Nanobody design against a bacterial DUF5678 protein

The target is a bacterial protein containing a DUF5678 domain, and the sequence used may be just one domain of it.

Target sequence: MPDSSRIISGKKFMWDGVVYPTQEEAQGVVEKYRKDNFEVESEEEENQFLVYTRRAVKEIVLDGKPPA

The site includes a helical face (Val29, Lys32, Tyr33, Asp36) with Phe38 beside it, a strand and loop from Met14 to Tyr20, the N-terminus, and a tail from Arg55 to Ala68. The binder is a 126-residue nanobody, numbered sequentially along its chain.

Starting design: EVQLLESGGGLVQAGDSLRLSCAASGRTSSIDQMGWFRQAPGKEREFVAAINLIIDSTYYADSVKGRFTISRDNAKNTVYLQMNSLKPEDTAIYYCAASREIINLRNQPPGDYDYWGQGTQVTVSS

Folding the sequences together gives this model.
Amino acid sequence: MPDSSRIISGKKFMWDGVVYPTQEEAQGVVEKYRKDNFEVESEEEENQFLVYTRRAVKEIVLDGKPPA
Amino acid sequence: EVQLLESGGGLVQAGDSLRLSCAASGRTSSIDQMGWFRQAPGKEREFVAAINLIIDSTYYADSVKGRFTISRDNAKNTVYLQMNSLKPEDTAIYYCAASREIINLRNQPPGDYDYWGQGTQVTVSS
């Protein structure tokens, strides 16, 4: 069972609960999340692909870009 | 913030179908996931179904798989629970819930949801 969450660079990322069978499917999902301003990390685990997500926080957006 | 309003509950016979609706209003663009929970008298609130609003993935409790379907209407910020082949065991108050975060679809504790509706009663007589 994949971990429900991960700490990456001091930030908590959550598994979306879906196991993707191919890297191509996982990458398609990564792009969907990133279009909606998520930070996203994908991982391969035993030929299964996992996607971990986190809403971007305002302090990461320098130069005054507002959150969506 | 976000307000959730359930509708569609009622009294039905075993084997009947019923469709619940949950209308979200307020800052709905901040909602990433919605789900349904239920609570029968004397029992803890239990997960029923969830939908990830970003990628449209769904997940169901084992007790309702094949009978219940969660869906959404983006134009109306509304999530539905179609309940078919209802059983007396499905009798409960059904609650709509929403989260500002993606929650692992396979582990849906109530504490991970930020907003809750008031609940709608579903009663299934034998």

All structures and binding effects here come from computer models, with nothing measured. Mutated residues always belong to the binder, and the partners they touch belong to the target.

Trial 1 changes Asp32 to Ser in CDR1 and Arg100 to Gln in CDR3. Asp32 forms a salt bridge with the target's Arg55, which Arg100 only grazes. Predicted binding is stronger, and both mutations are kept. In a shifted pose, Ser32 hydrogen-bonds to Arg55 and rests on Phe38. Gln100 makes a backbone hydrogen bond to Arg55, lies against Lys58 and Glu59, and bonds to the Glu59 backbone. A neutral amide probably suits this spot better than a positive charge near Arg55 and Lys58.

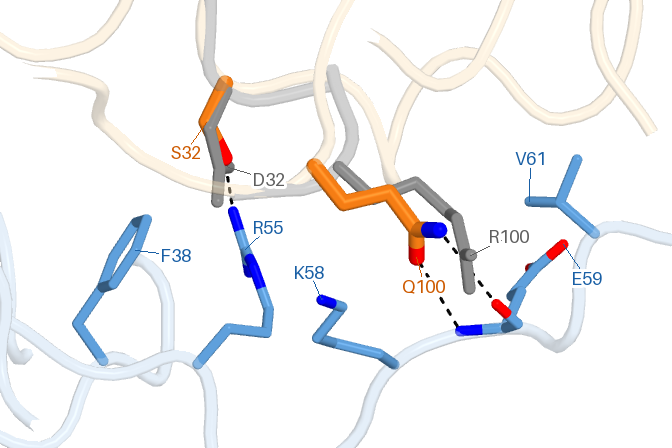
Arg100 to Gln and Asp32 to Ser near target Phe38, Arg55, Lys58 and Glu59, with the old binder laid onto the new pose, old side chains gray, new ones orange and target residues blue. Only one of the repeated predictions is pictured each time, with dashes for its possible hydrogen bonds; a bond that most other predictions lack is treated as absent in the text.

Trial 2 changes Arg27 to Lys in CDR1 and Tyr115 to Phe in CDR3. Arg27 makes a salt bridge with the target's Glu59, and Tyr115 sits on Val61. The variant ranks worse and is dropped. Both replacements keep those interactions, while the binder's Trp116 trades contact with target Pro67 for a bond to the Gly64 backbone. The contacts offer no clear explanation.

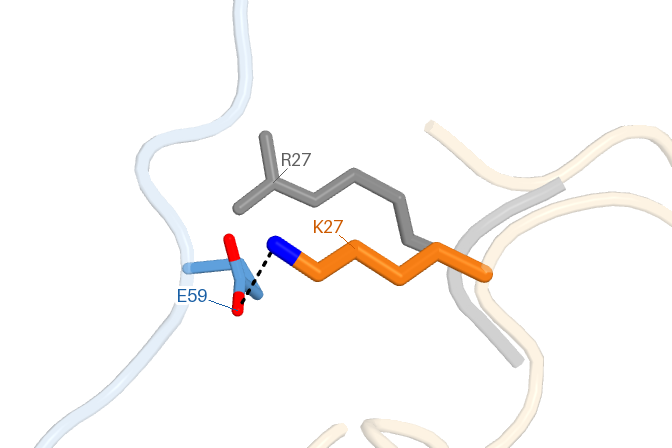
Arg27 to Lys beside target Glu59.

Trial 3 changes Ser30 to Met in CDR1, Tyr59 to Asn in CDR2 and Ile102 to Glu in CDR3. Ser30 brushes the target's Arg55 and Glu59, Tyr59 bonds to the Asp16 backbone, and Ile102 lies against Asp16 and Phe38. Predicted affinity falls, so none is kept. The pose moves, with Met30 gaining Arg55, Asn59 losing steady contact and Glu102 turning to Met14. A carboxylate is probably a poor match for an acidic residue and an aromatic ring.

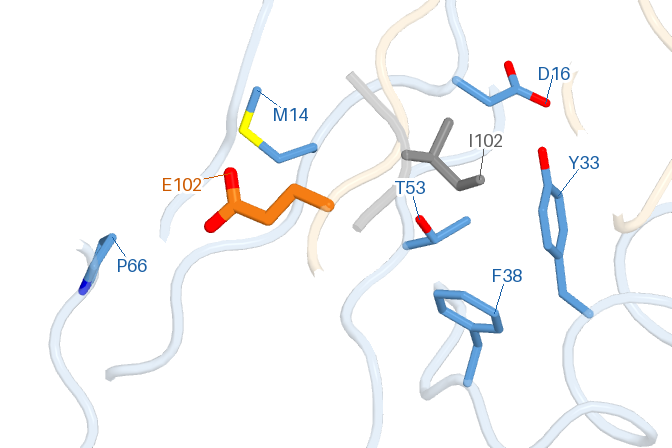
Ile102 to Glu among target Met14, Asp16, Tyr33 and Phe38.

Trial 4 changes Arg27 to Asn, at the salt bridge with target Glu59, and Tyr113 to Thr, at a CDR3 position that skims Gly64. Predicted binding is about the same, and the best design so far stands. Neither new residue holds a steady contact. The pose shifts and the binder's Ser30 gains a backbone bond to target Arg55, so the salt bridge appears replaceable.

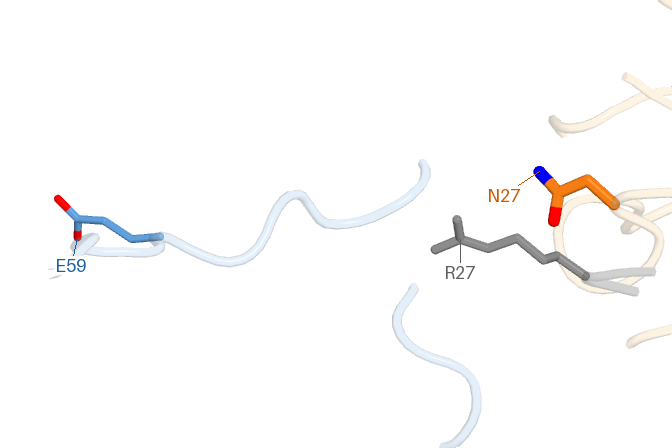
Arg27 to Asn beside target Glu59.

Trial 5 changes Ile55 to Asn in CDR2 and Asn104 to Tyr in CDR3. Ile55 rests on the target's Val29 and Tyr33, and Asn104 on Trp15. The variant ranks far worse and is discarded. No reliable pose emerges to inspect. A polar amide may serve the hydrophobic helix face poorly, though the bulky tyrosine could also be responsible.

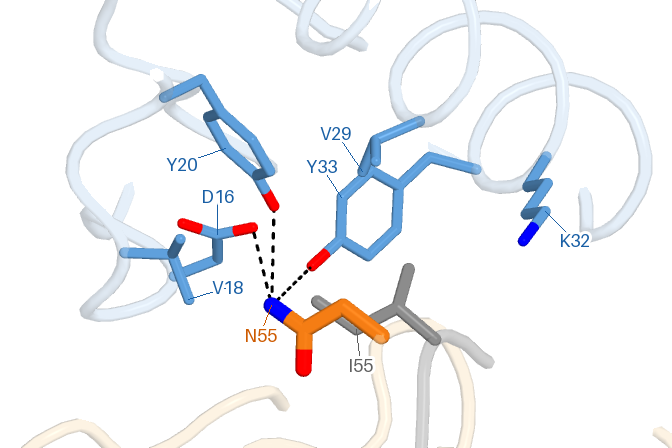
Ile55 to Asn with target Val29, Lys32 and Tyr33.

Trial 6 changes Asn104 to Asp and Gly111 to Pro, both in CDR3. Asn104 lies on the target's Trp15, while Gly111 has no steady partner. Predicted affinity rises, and the pair is carried forward. Asp104 keeps Trp15 and adds packing and a hydrogen bond with Ser4, whose hydroxyl is a natural partner for a carboxylate. Pro111 still makes no lasting contact but may stiffen the loop, so either could contribute.

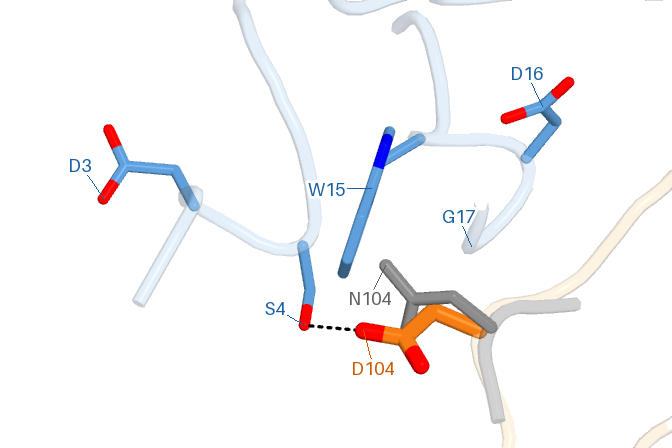
Asn104 to Asp near target Ser4 and Trp15.

Trial 7 changes Ile102 to Leu and Asp114 to Ala in CDR3. Ile102 touches the target's Asp16 and Phe38, and Asp114 touches Val61. Predicted binding is much weaker, and both are rejected. Leu102 keeps Asp16 but exchanges Phe38 for Tyr33 and Thr53. Ala114 loses Val61, and the binder's Ser32 loses its bond to target Arg55. Branching shape may matter at 102, although the shortened side chain at 114 is also a suspect.

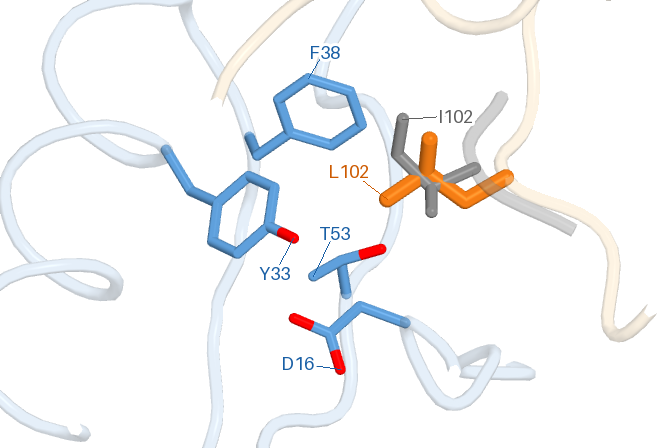
Ile102 to Leu among target Asp16, Tyr33, Phe38 and Thr53.

Trial 8 changes Arg27 to Asn, Ser57 to Trp in CDR2 and Glu101 to Trp in CDR3. Arg27 pairs with the target's Glu59, and Ser57 grazes Val18. Glu101 lies along Arg55 and Lys58, bonding to the backbone of the first and forming a salt bridge with the second. Predicted affinity falls sharply, and nothing is retained. Asn27 loses its partner, Trp57 settles on Val18, and Trp101 merely leans on Arg55. Since the earlier Asn27 variant was tolerated, losing the acid beside this basic stretch is a likelier cause.

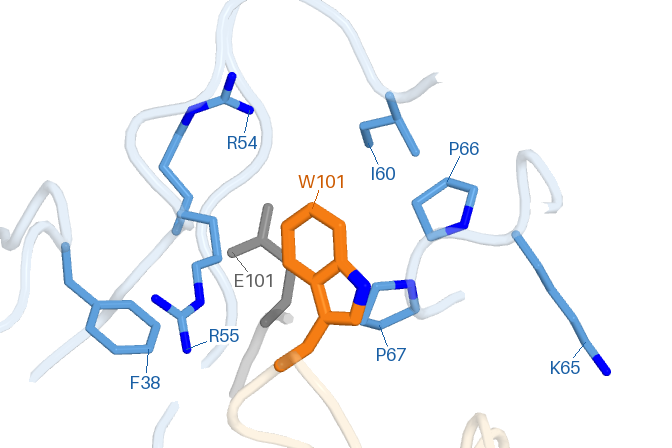
Glu101 to Trp near target Phe38, Arg54 and Arg55.

Trial 9 changes Ile55 to Pro and Ile102 to Arg. Ile55 covers the target's Val29, Lys32 and Tyr33, and Ile102 meets Asp16 and Phe38. This design ranks far worse and is set aside. The model cannot place it with confidence. Proline constrains the backbone and arginine brings a long charged chain, so two hydrophobic contacts may be disrupted at once.

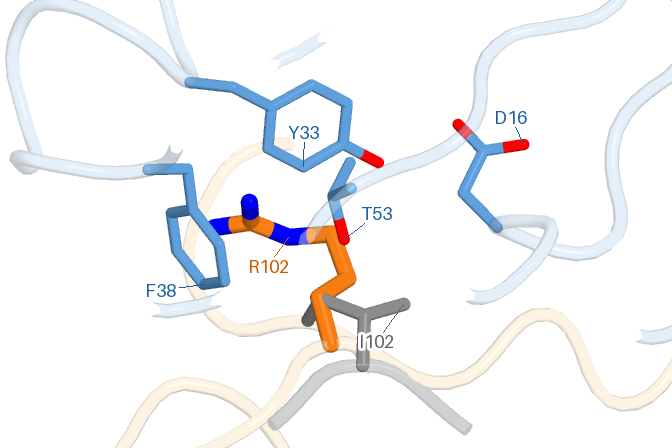
Ile102 to Arg, laid onto the earlier design's pose, with target Asp16, Tyr33, Phe38 and Thr53.

Trial 10 changes Ser32 to Asp, Gln100 to Arg and Asp114 to Ser. Ser32 contacts the target's Phe38 and Arg55, Gln100 spans Arg55, Lys58 and Glu59, and Asp114 rests on Val61. Predicted binding is weaker, leaving the best design so far in place. In a shifted pose, Asp32 regains its salt bridge, but Arg100 hardly reaches Lys58 and Ser114 loses Val61. The restored charge pair apparently cannot make up for the looser hold on the tail.

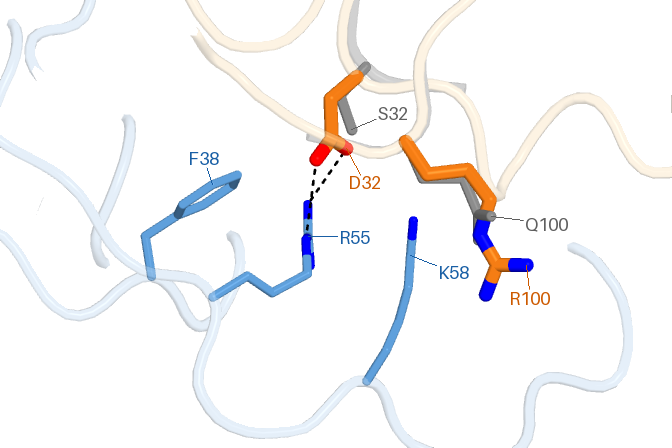
Gln100 to Arg and Ser32 to Asp near target Phe38, Arg55 and Lys58, with the old binder laid onto the new pose.

Trial 11 changes Ser30 to Asp, Ile55 to Tyr and Asp104 to Glu. Ser30 touches the target's Glu59, Ile55 the helix face, and Asp104 both Ser4 and Trp15. Predicted affinity falls steeply, and the set is dropped. There is no trustworthy pose. Tyrosine may crowd the helix, Asp30 may repel target Glu59, or Glu104 may overreach.

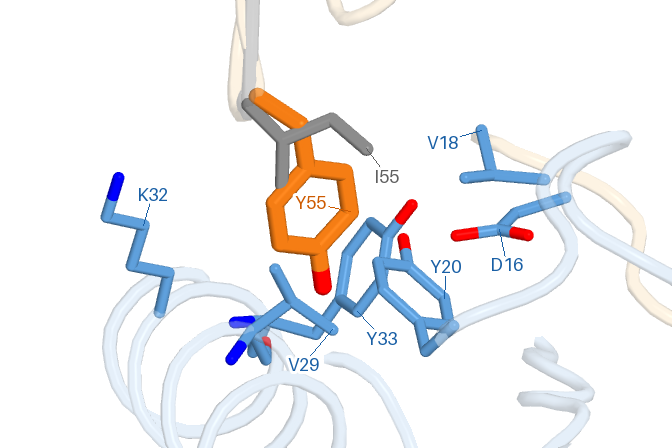
Ile55 to Tyr, laid onto the earlier design's pose, with target Val29, Lys32 and Tyr33.

Trial 12 changes Gln100 to Ser and Gln108 to His in CDR3. Gln100 engages the target's Arg55, Lys58 and Glu59, whereas Gln108 only brushes Ser4 and Met14. The variant ranks far worse and goes no further. Ser100 retains just the backbone bond to Arg55, His108 has no steady partner, and the binder's framework residues Arg45 and Tyr95 lose target Pro67. Serine is probably too short to hold the tail as glutamine does.

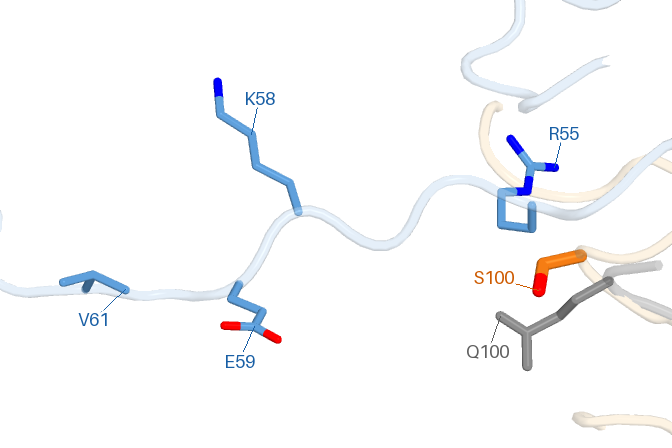
Gln100 to Ser near target Arg55, Lys58 and Glu59.

Trial 13 changes Ile55 to His, Gln100 to Arg and Glu101 to Asp. Ile55 sits on the target's helix, and the other two grip Arg55 and Lys58. Predicted binding is far weaker, so all are discarded. The binder's placement is too uncertain to read. A polar ring, an added positive charge and a shorter acid could each disturb a contact.

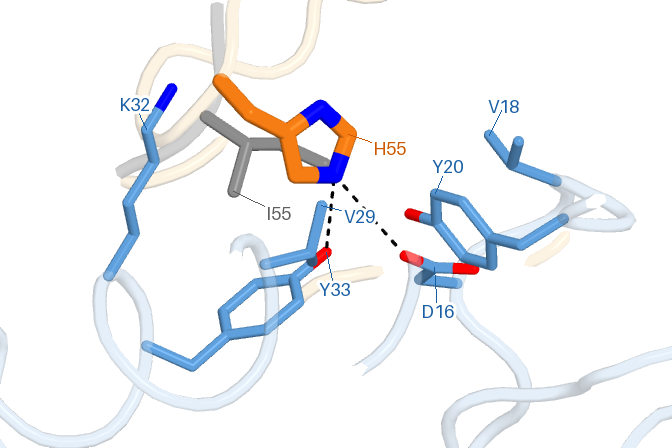
Ile55 to His with target Val29, Lys32 and Tyr33.

Trial 14 changes Gln33 to Glu in CDR1, Tyr59 to Phe and Arg106 to His in CDR3. Gln33 has no steady partner, Tyr59 bonds to the target's Asp16 backbone and touches Gly17, and Arg106 lies on Trp15. The design ranks better and becomes the best design so far. Neither Glu33 nor Phe59 makes a lasting contact, while His106 nestles against Met1, Trp15 and Gly17. Its compact ring may fit there better, though the gain belongs to the three together.

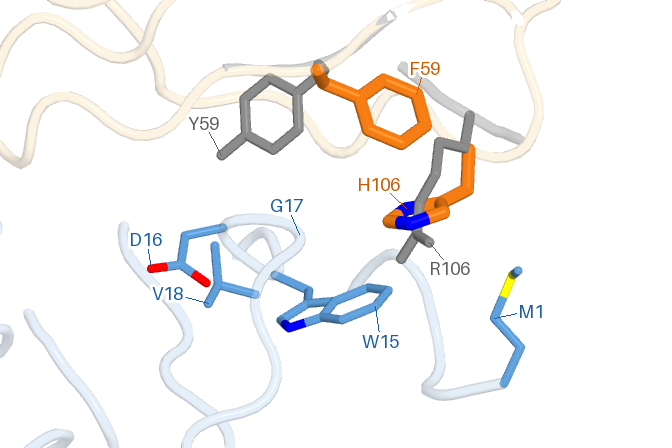
Arg106 to His and Tyr59 to Phe near target Met1, Trp15, Asp16 and Gly17.

Trial 15 changes Gln100 to Arg and His106 to Arg. Gln100 holds the target's Arg55, Lys58 and Glu59, and His106 touches Met1, Trp15 and Gly17. Predicted affinity falls a long way, and neither is kept. Arg100 retains only the backbone bond to Arg55, Arg106 only bonds to the Gly17 backbone, and the framework again loses target Pro67. Both arginines seem to pack less well than the residues they replace.

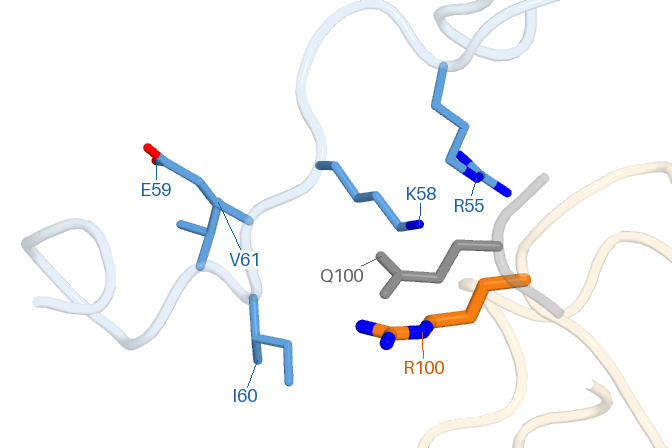
Gln100 to Arg near target Arg55, Lys58 and Glu59.

Trial 16 changes Ser30 to Tyr, Asn52 to Ile in CDR2 and Ile55 to Leu. Ser30 skims the target's Arg55 and Glu59, Asn52 hydrogen-bonds to Tyr33, and Ile55 covers Val29, Lys32 and Tyr33. Predicted binding is weaker, and the mutations are dropped. Tyr30 gains a backbone bond to Arg55 and packs against Glu59, and Leu55 preserves the helix contacts. Ile52 touches Asp16 but cannot supply the hydrogen bond, a plausible cost, and the binder's Ile54 loses target Phe38.

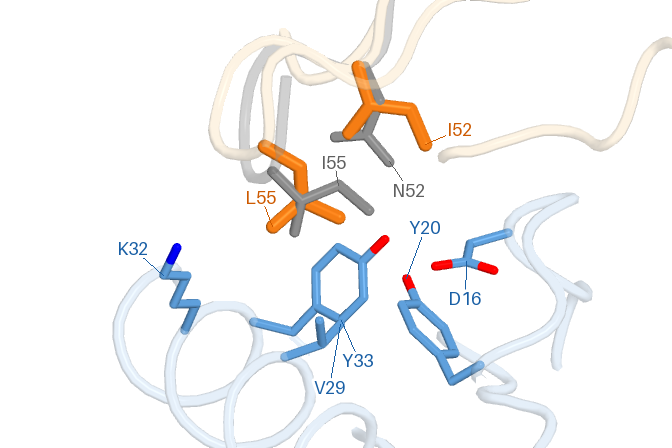
Ile55 to Leu and Asn52 to Ile near target Asp16, Val29, Lys32 and Tyr33.

The best design overall comes from trial 14. It ranks far better than the start and has a confidently predicted interface. It carries Asp32 to Ser, Gln33 to Glu, Tyr59 to Phe, Arg100 to Gln, Asn104 to Asp, Arg106 to His and Gly111 to Pro.

Final design: EVQLLESGGGLVQAGDSLRLSCAASGRTSSISEMGWFRQAPGKEREFVAAINLIIDSTFYADSVKGRFTISRDNAKNTVYLQMNSLKPEDTAIYYCAASQEIIDLHNQPPPDYDYWGQGTQVTVSS

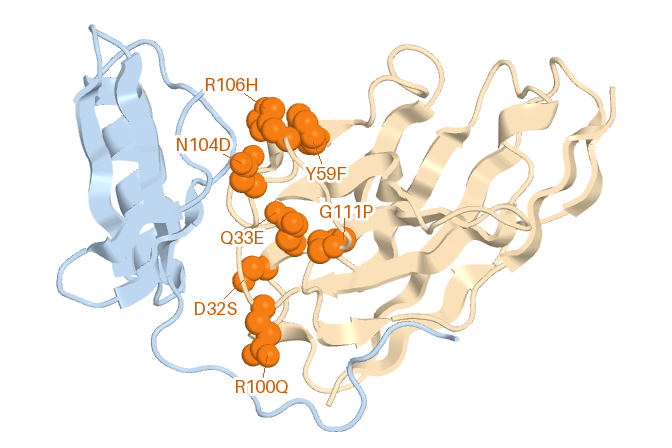
The final complex, with the target pale blue, the binder pale orange and side chains that differ from the start as orange spheres.

No mutation was tested alone, so preferences at single positions are inferences. Against the target's helix and Phe38, the predictions favor aliphatic side chains at binder positions 54, 55 and 102, with Asn52 bonding to target Tyr33 and a small Ser32 beside Phe38 and Arg55. Along the target's Arg55 to Glu59 stretch, they favor the binder's neutral Gln100 next to acidic Glu101. Near target Met1, Ser4 and Trp15, they favor the compact Asp104 and His106. Binder residues Asp114 and Tyr115 hold target Val61, and the framework's Arg45, Tyr95 and Trp116 hold the tail around Pro67.

The predictions argue against arginine or serine at binder position 100, replacing Glu101, Ile102 or Asp114, and placing a polar, aromatic or proline residue at 55, where only leucine also kept a confident pose. A salt bridge is not enough reason to keep a residue, since the modelled designs tolerate losing those made by the binder's Arg27 and Asp32.